Client: The target is a bacterial OsmC family protein: MSDTAQKMHFHVQAQRVDAHGSLAHCKEAKLELDTDLAGRKDAFNPAELLLAAVSACMLKGIERVTPMLNFELRSVEIHLHGIRQDVPPKMESINYEIIVDTDEPDRKLELLHNNVRKYGTVFNTVAPGTILQGTIKRKH

The starting minibinder is: LQKRLNEIEDKGIISEEEADAMLNLLVDFAYQFQMHGGKSPPFRRAADAAEAGLEALVAKYGSPDLRELLAAFRRTRRRRSRA

Computed backbone of the complex, before any changes:
């Protein structure tokens, strides 16, 4: 049952547009890529795209797990901060802060956090290669 | 199932730690069904773990509420194992 024929597959195509950017396609979606060597303010660069993928993973995990925990969620936002190292070039660390608006007790915030980390495909893919850590907090 | 477990904890029948541990097993049971279906090895392992957890709580406390939760879990497991 659990052979490669049963696994989820994902496909992305990307091409260079010019010296200032590139375009990725996936399904019916398009995404501008900052591939400008000088950088640009209106598109995500590769490090920022990695942070966005981690945030999307956690947000989708929260969407999946909150009904399984009977967790009432009014809103959620995630803040990420990545630090790059030079040798070898990679993300040295990724720190996140999950901020939830909820009346659920702090104990259930920790349950949510643990389950989101446990089931996150992108989270668990990235974790071996960087110091990936963070907290969950209540919005004030 | 999760609502019944919360009610059992609210009555003081089991500890917060036991309730959290059991809830995590029920989440995994739901997750593995959603991701892999009821005939998959991951689902069977999650279902076995959740059932064993409920059986241990029943054995420790002997509560009618826990026995009813275990029975409800077994009915849900049987339905999902056919999907």
């Amino acid at each position: 049952m659990s052979d490669t024929a049963q696994k989820m597959h994902f496909h992305v195509q990307a091409q260079r547009v010019d010296a200032h950017g590139s375009l990725a396609h996936c399904k019916e979606a398009k995404l501008e890529l900052d591939t400008d060597l000088a950088g640009r303010k209106d598109a995500f660069n590769p490090a920022e795209l990695l942070l966005a993928a981690v945030s999307a993973c956690m947000l989708k995990g929260i969407e999946r797990v909150t009904p399984m925990l009977n967790f009432e969620l009014r809103s959620v936002e995630i803040h990420l901060h990545g630090i790059r190292q030079d040798v070898p070039p990679k993300m040295e660390s990724i720190n996140y802060e999950i901020i939830v608006d909820t009346d659920e007790p702090d104990r259930k915030l920790e349950l949510l956090h643990n389950n989101v980390r446990k089931y996150g495909t992108v989270f668990n893919t990235v974790a071996p290669g960087t110091i990936l850590q963070g907290t969950i907090k209540r919005k004030h | 199932l999760q609502k019944r477990l919360n009610e059992i904890e609210d009555k003081g029948i089991i500890s917060e730690e036991e309730a959290d541990a059991m809830l995590n097993l029920l989440v995994d049971f739901a997750y593995q069904f959603q991701m892999h279906g009821g005939k998959s090895p991951p689902f069977r392992r999650a279902a076995d773990a959740a059932e064993a957890g409920l059986e241990a709580l029943v054995a420790k406390y002997g509560s009618p509420d826990l026995r009813e939760l275990l029975a409800a879990f077994r009915r849900t497991r049987r339905r999902r194992s056919r999907a």

Consultant: All structures and binding effects here are predicted rather than measured, and may be mistaken.

Client: What happens with D20E, V27F and Q34D in the binder?

Consultant: This variant is far inferior to the start by the score. Originally, D20 forms a salt bridge with target R107, V27 rests against target M68 and L69, and Q34 hydrogen-bonds to target R64. The variant has no reliable docked structure, so the cause is unresolved. The start remains our reference.

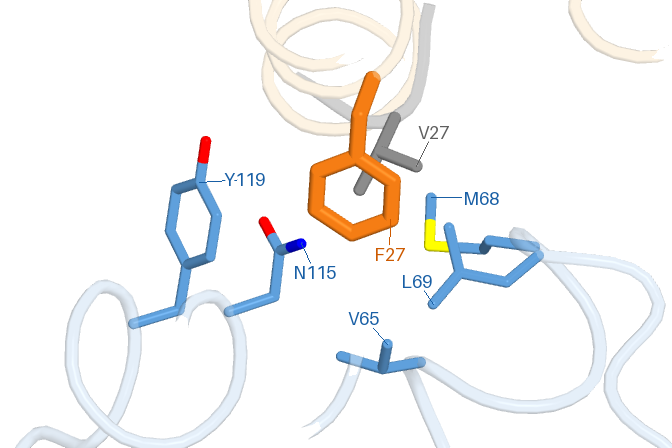
V27F, with the old side chain in gray, the new one in orange, and target V65, M68, L69, N115 and Y119 in blue. Each close-up shows one of several predicted models, with close polar atoms joined by dashes; a bond that most other predictions lack is treated as absent in the text.

Client: What about N6D, in the first helix?

Consultant: It is predicted to be beneficial and becomes the reference. N6 only grazes target N70 and K108, whereas D6 forms a salt bridge with K108. Adding a negative charge at almost the same size probably suits the neighboring lysine.

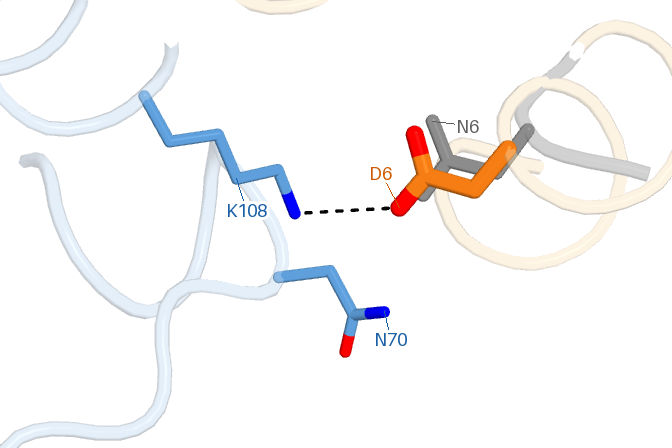
N6D beside target N70 and K108.

Client: With D6 in place, how does E16Y fare?

Consultant: It is inferior by the score. Tyrosine at this second-helix position still lies against target R107 but cannot keep the glutamate's salt bridge. Extra contact between binder D20 and that arginine apparently does not compensate.

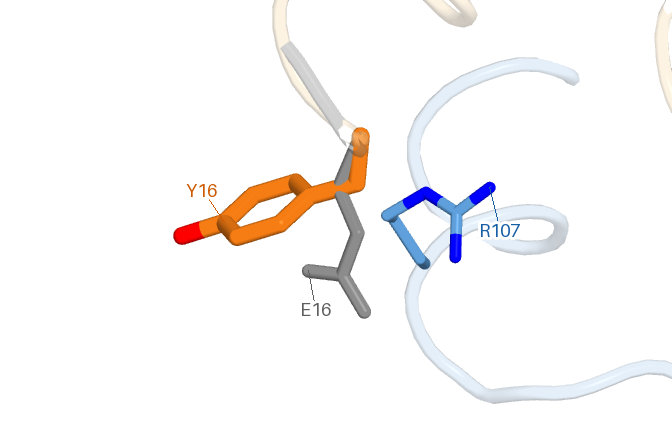
E16Y beside target R107.

Client: And M35F, farther along that helix?

Consultant: The change is predicted to be strongly deleterious. Methionine hardly reaches target M8 and R64, while phenylalanine presses against both. The contacts do not explain the decline, but they show that touching more of the target need not help.

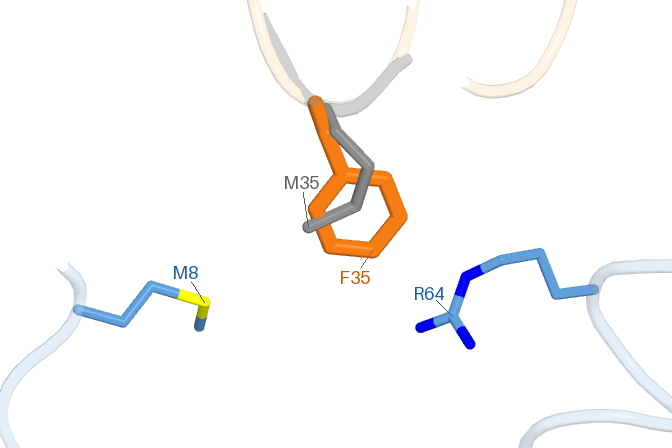
M35F with target M8 and R64.

Client: What does E16D do?

Consultant: This variant is inferior to the reference by the score. Aspartate keeps the charge and still touches target R107, yet the salt bridge disappears. Being one carbon shorter, it probably cannot position its carboxylate as glutamate does.

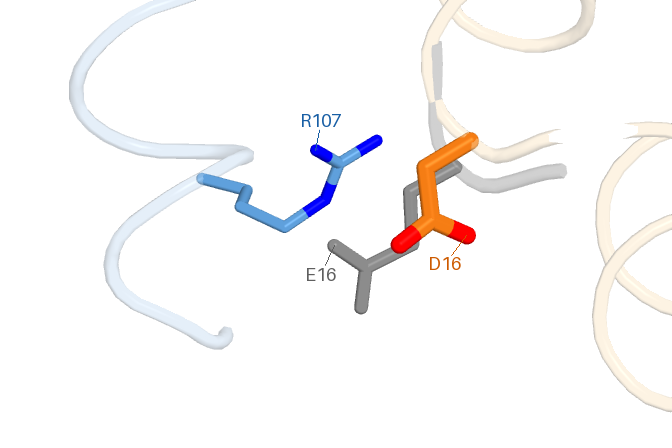
E16D next to target R107.

Client: Suppose E16D comes with Q32L and M35H?

Consultant: Together they are predicted to be highly deleterious, and no dependable complex emerges. In the reference, Q32 has no lasting target contact and M35 is marginal. E16D is unfavorable alone, but its share of this larger decline is unknown.

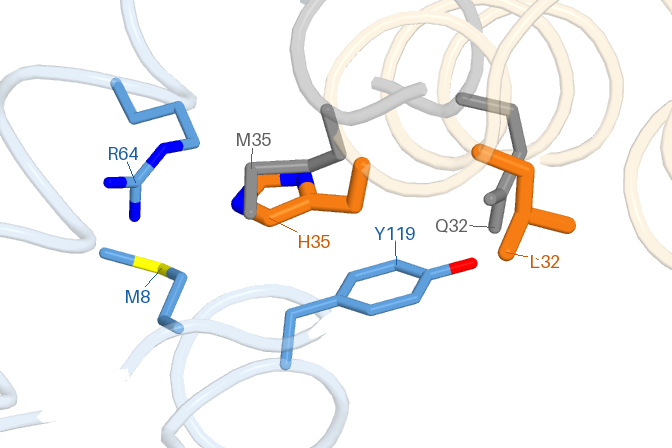
M35H and Q32L with target M8, R64 and Y119.

Client: How about Q2M, D20S and P42Q?

Consultant: By the score, that variant is far inferior. Binder M2 still touches target M68 but loses glutamine's hydrogen bond to its backbone. S20 trades the salt bridge with target R107 for a hydrogen bond and no longer meets target L111. Position 42 makes no stable contact either way. The losses at 2 and 20 could both matter.

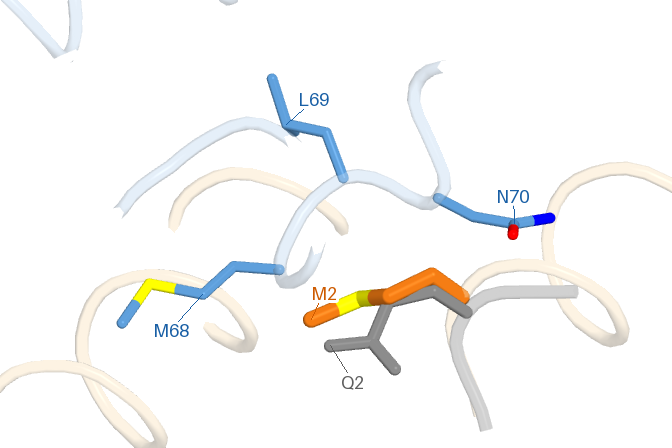
Q2M near target M68, L69 and N70.

Client: What is the effect of Y31N?

Consultant: It is predicted to be strongly deleterious. In the reference, this second-helix tyrosine lies against target R64, M68 and Y119. With asparagine, the binder's placement becomes uncertain, probably because a short polar side chain cannot cover the surface that the ring does.

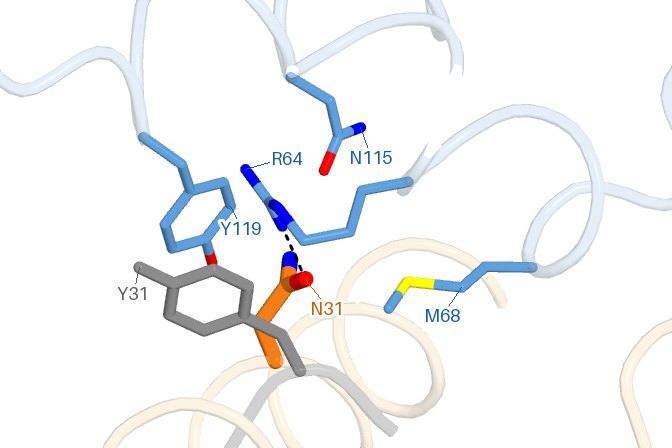
Y31N with target R64, M68, N115 and Y119.

Client: What follows from E9Y, E18D and A83Q?

Consultant: The variant is superior by the score, so all three join D6 in the reference. Y9, in the first helix, lies against target R107, replacing the E9 salt bridge. Binder E16 also loses its bridge to R107, while binder L23 gains contact with target K108. Positions 18 and 83 stay out of steady contact. An aromatic ring pairs well with arginine's flat charged group, which makes Y9 a plausible contributor, though its effect is not isolated.

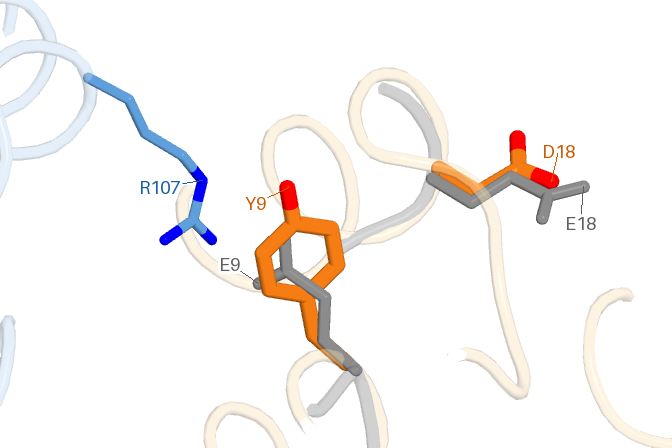
E9Y and E18D with target R107.

Client: From there, what about V27W, Y31V and M35W?

Consultant: They are predicted to be severely deleterious, and the binder cannot be placed with confidence. In the reference, V27 and Y31 together cover target R64, M68, L69 and Y119. Enlarging one and shrinking the other may spoil that fit, and M35W could contribute too.

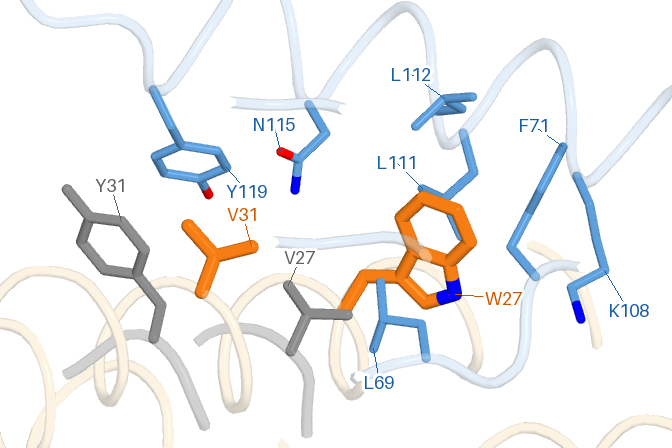
V27W and Y31V with target L69, F71, K108, L111, L112, N115 and Y119.

Client: How do Y9P, Y31F and K39F compare?

Consultant: That variant is inferior by the score. P9 gives up the contact with target R107 and may distort the first helix. Binder E16 regains its salt bridge, but binder L23 and Q34 lose packing. F31 keeps all the tyrosine's partners, suggesting that the ring supplies those contacts, while loop position 39 remains unengaged.

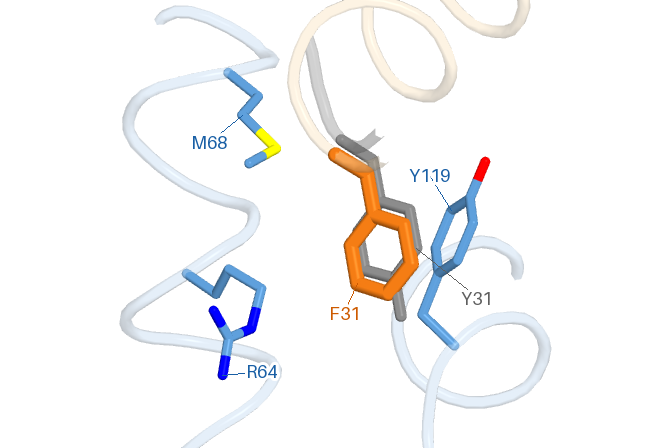
Y31F with target R64, M68 and Y119.

Client: And Y9L, D28P and S40F?

Consultant: The combination is predicted to be highly deleterious. L9 only brushes target R107, and P28 loses aspartate's hydrogen bond to target Y119. Proline may also kink the second helix. Binder L23 loses target L69 and K108, and neither the restored E16 salt bridge nor a new contact from binder V27 to Y119 seems to compensate. Loop position 40 has no lasting contact.

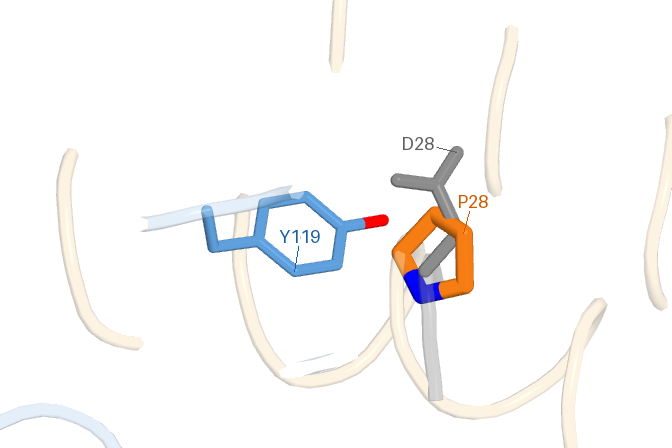
D28P beside target Y119.

Client: What does R44I do in the third helix?

Consultant: It is predicted to be neutral, and the reference keeps R44. Neither side chain engages the target consistently, which probably explains why such a different chemistry matters so little.

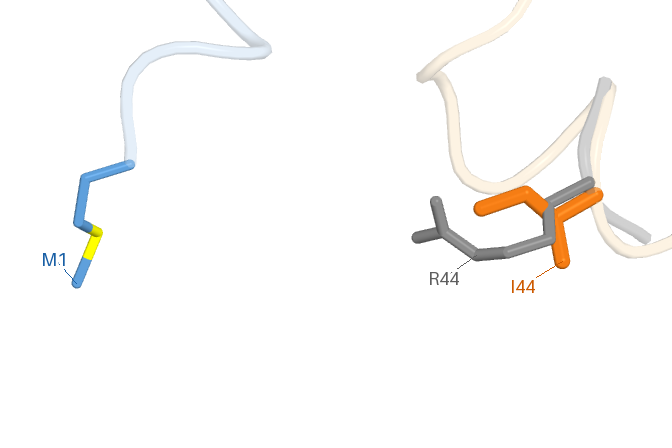
R44I with target M1.

Client: What about A30E, M35R and P42E?

Consultant: By the score, this variant is inferior. E30 still meets target M68 but puts a charge against a nonpolar side chain. R35 merely skims target Q6 and M8, and position 42 remains unengaged. Binder Q34 also loses its hydrogen bond to target R64, which may account for part of the decline.

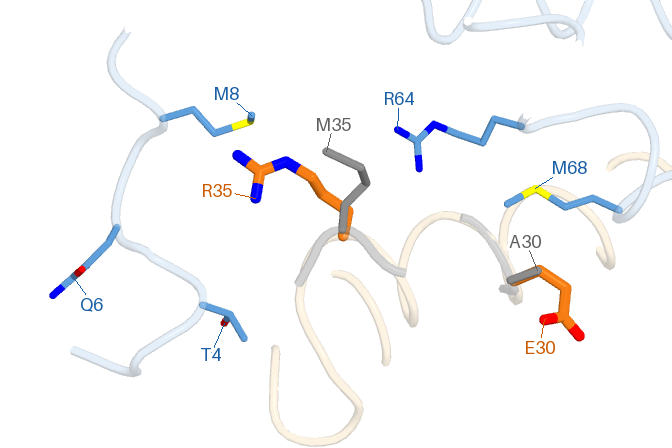
M35R and A30E with target T4, Q6, M8, R64 and M68.

Client: How does D6Y fare?

Consultant: This change is predicted to be strongly deleterious. In the reference, D6 hydrogen-bonds to target N70 and forms a salt bridge with target K108. Tyrosine instead leans on K108 and hydrogen-bonds to the backbone of target L69. Binder E16 recovers its bridge, but binder D20, L23 and N24 lose contacts with target L111, K108 and N115, respectively. Both the lost charge and the added bulk may be costly.

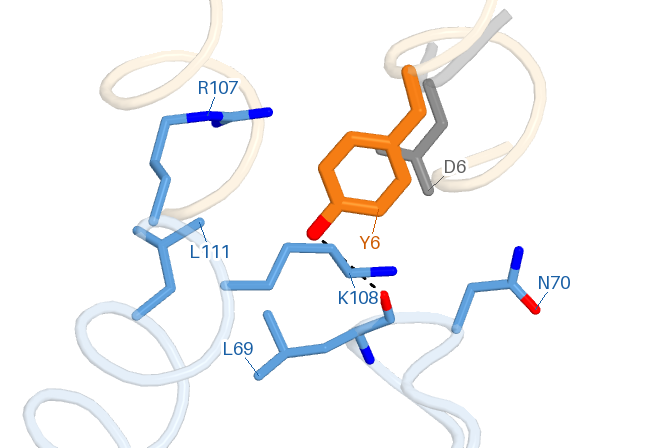
D6Y with target L69, N70, R107, K108 and L111.

Client: Suppose the changes are V27Q, M35Y and K39Y?

Consultant: The variant is far inferior by the score, with no trustworthy bound arrangement. Glutamine puts a polar group where valine meets the hydrophobic target residues M68 and L69. That is a plausible mismatch, though the two tyrosines cannot be ruled out.

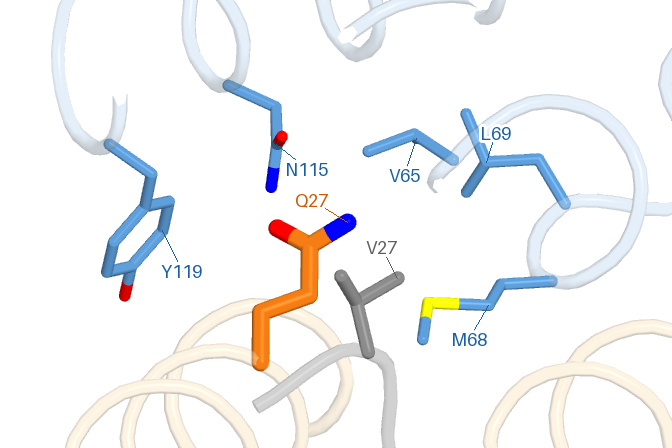
V27Q with target V65, M68, L69, N115 and Y119.

Client: And M35Y together with E16K and S40R?

Consultant: These are predicted to be severely deleterious. K16 still touches target R107, now bringing like charges together. Y35 settles against target M8, and R40 gains a hydrogen bond to target Q6. Repulsion at 16 and a ring at 35, already unfavorable in M35F, could outweigh that bond.

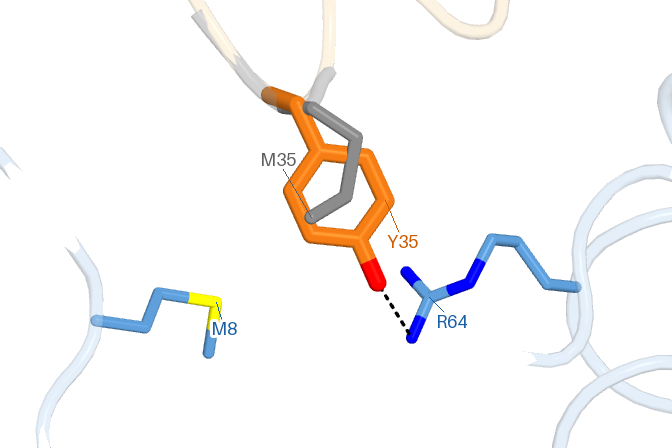
M35Y with target M8 and R64.

Client: What happens with V27E, Q34M and K39R?

Consultant: By the score, the result is far inferior, and its docking is unreliable. Glutamate would bring a charge against target M68 and L69, while methionine cannot reproduce glutamine's hydrogen bond to target R64. Either could matter, but neither is separated from the loop change.

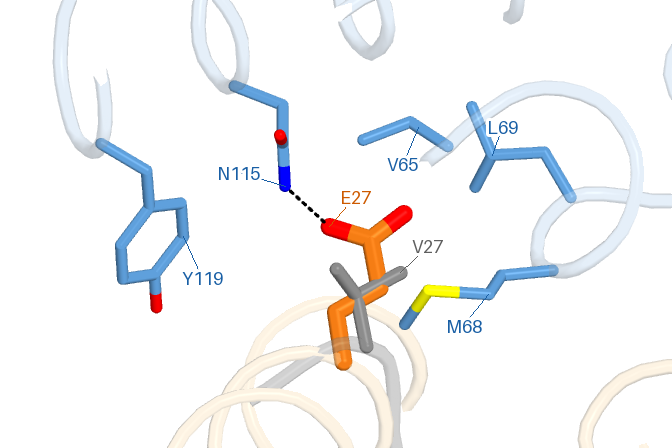
V27E with target V65, M68, L69, N115 and Y119.

Client: What about L23A, in the second helix?

Consultant: It is predicted to be beneficial and joins the reference. Leucine rests on target L69 and K108, whereas alanine meets target L111. Binder D6 adds a salt bridge to target R107, binder V27 reaches target N115, and binder Q2 shifts its packing from target M68 to L69. The smaller side chain may let the helices seat more snugly.

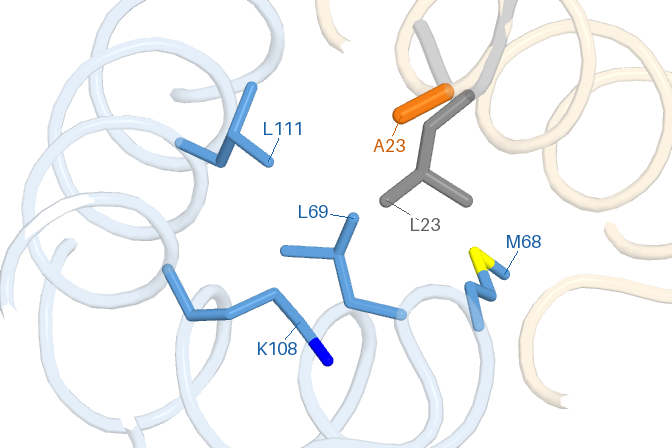
L23A with target M68, L69, K108 and L111.

Client: Which design is best overall?

Consultant: The one carrying N6D, E9Y, E18D, L23A and A83Q. It is far superior to the start by the score, and its interface is predicted with confidence.

Its sequence is: LQKRLDEIYDKGIISEEDADAMANLLVDFAYQFQMHGGKSPPFRRAADAAEAGLEALVAKYGSPDLRELLAAFRRTRRRRSRQ

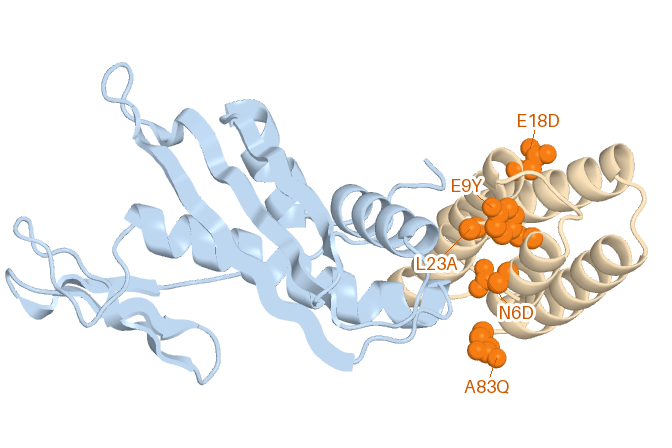
The whole final complex, with the target in pale blue, the binder in pale orange, and side chains that differ from the start as orange spheres.

Client: So what does this target want from a binder?

Consultant: The predictions favor an interface carried by the first two helices. Around target R107 and K108, they favor acidic side chains at binder positions 6 and 20 for salt bridges, with Y9 and E16 lying against the arginine. Around target M68 and L69, they favor a compact hydrophobic V27, a small A30 and an aromatic ring at 31. At 23, alanine facing target L111 is preferred to leucine. Hydrogen bonds complete the site, from binder Q2, N24, D28 and Q34 to the target's M68 backbone, N115, Y119 and R64, respectively.

Single changes argue against tyrosine at 6, tyrosine or aspartate at 16, asparagine at 31 and phenylalanine at 35. Combined changes suggest, less firmly, avoiding bulky or polar residues at 27 and proline in the contacting helices. Overall, the predictions favor matched charge and size over simply adding contacts.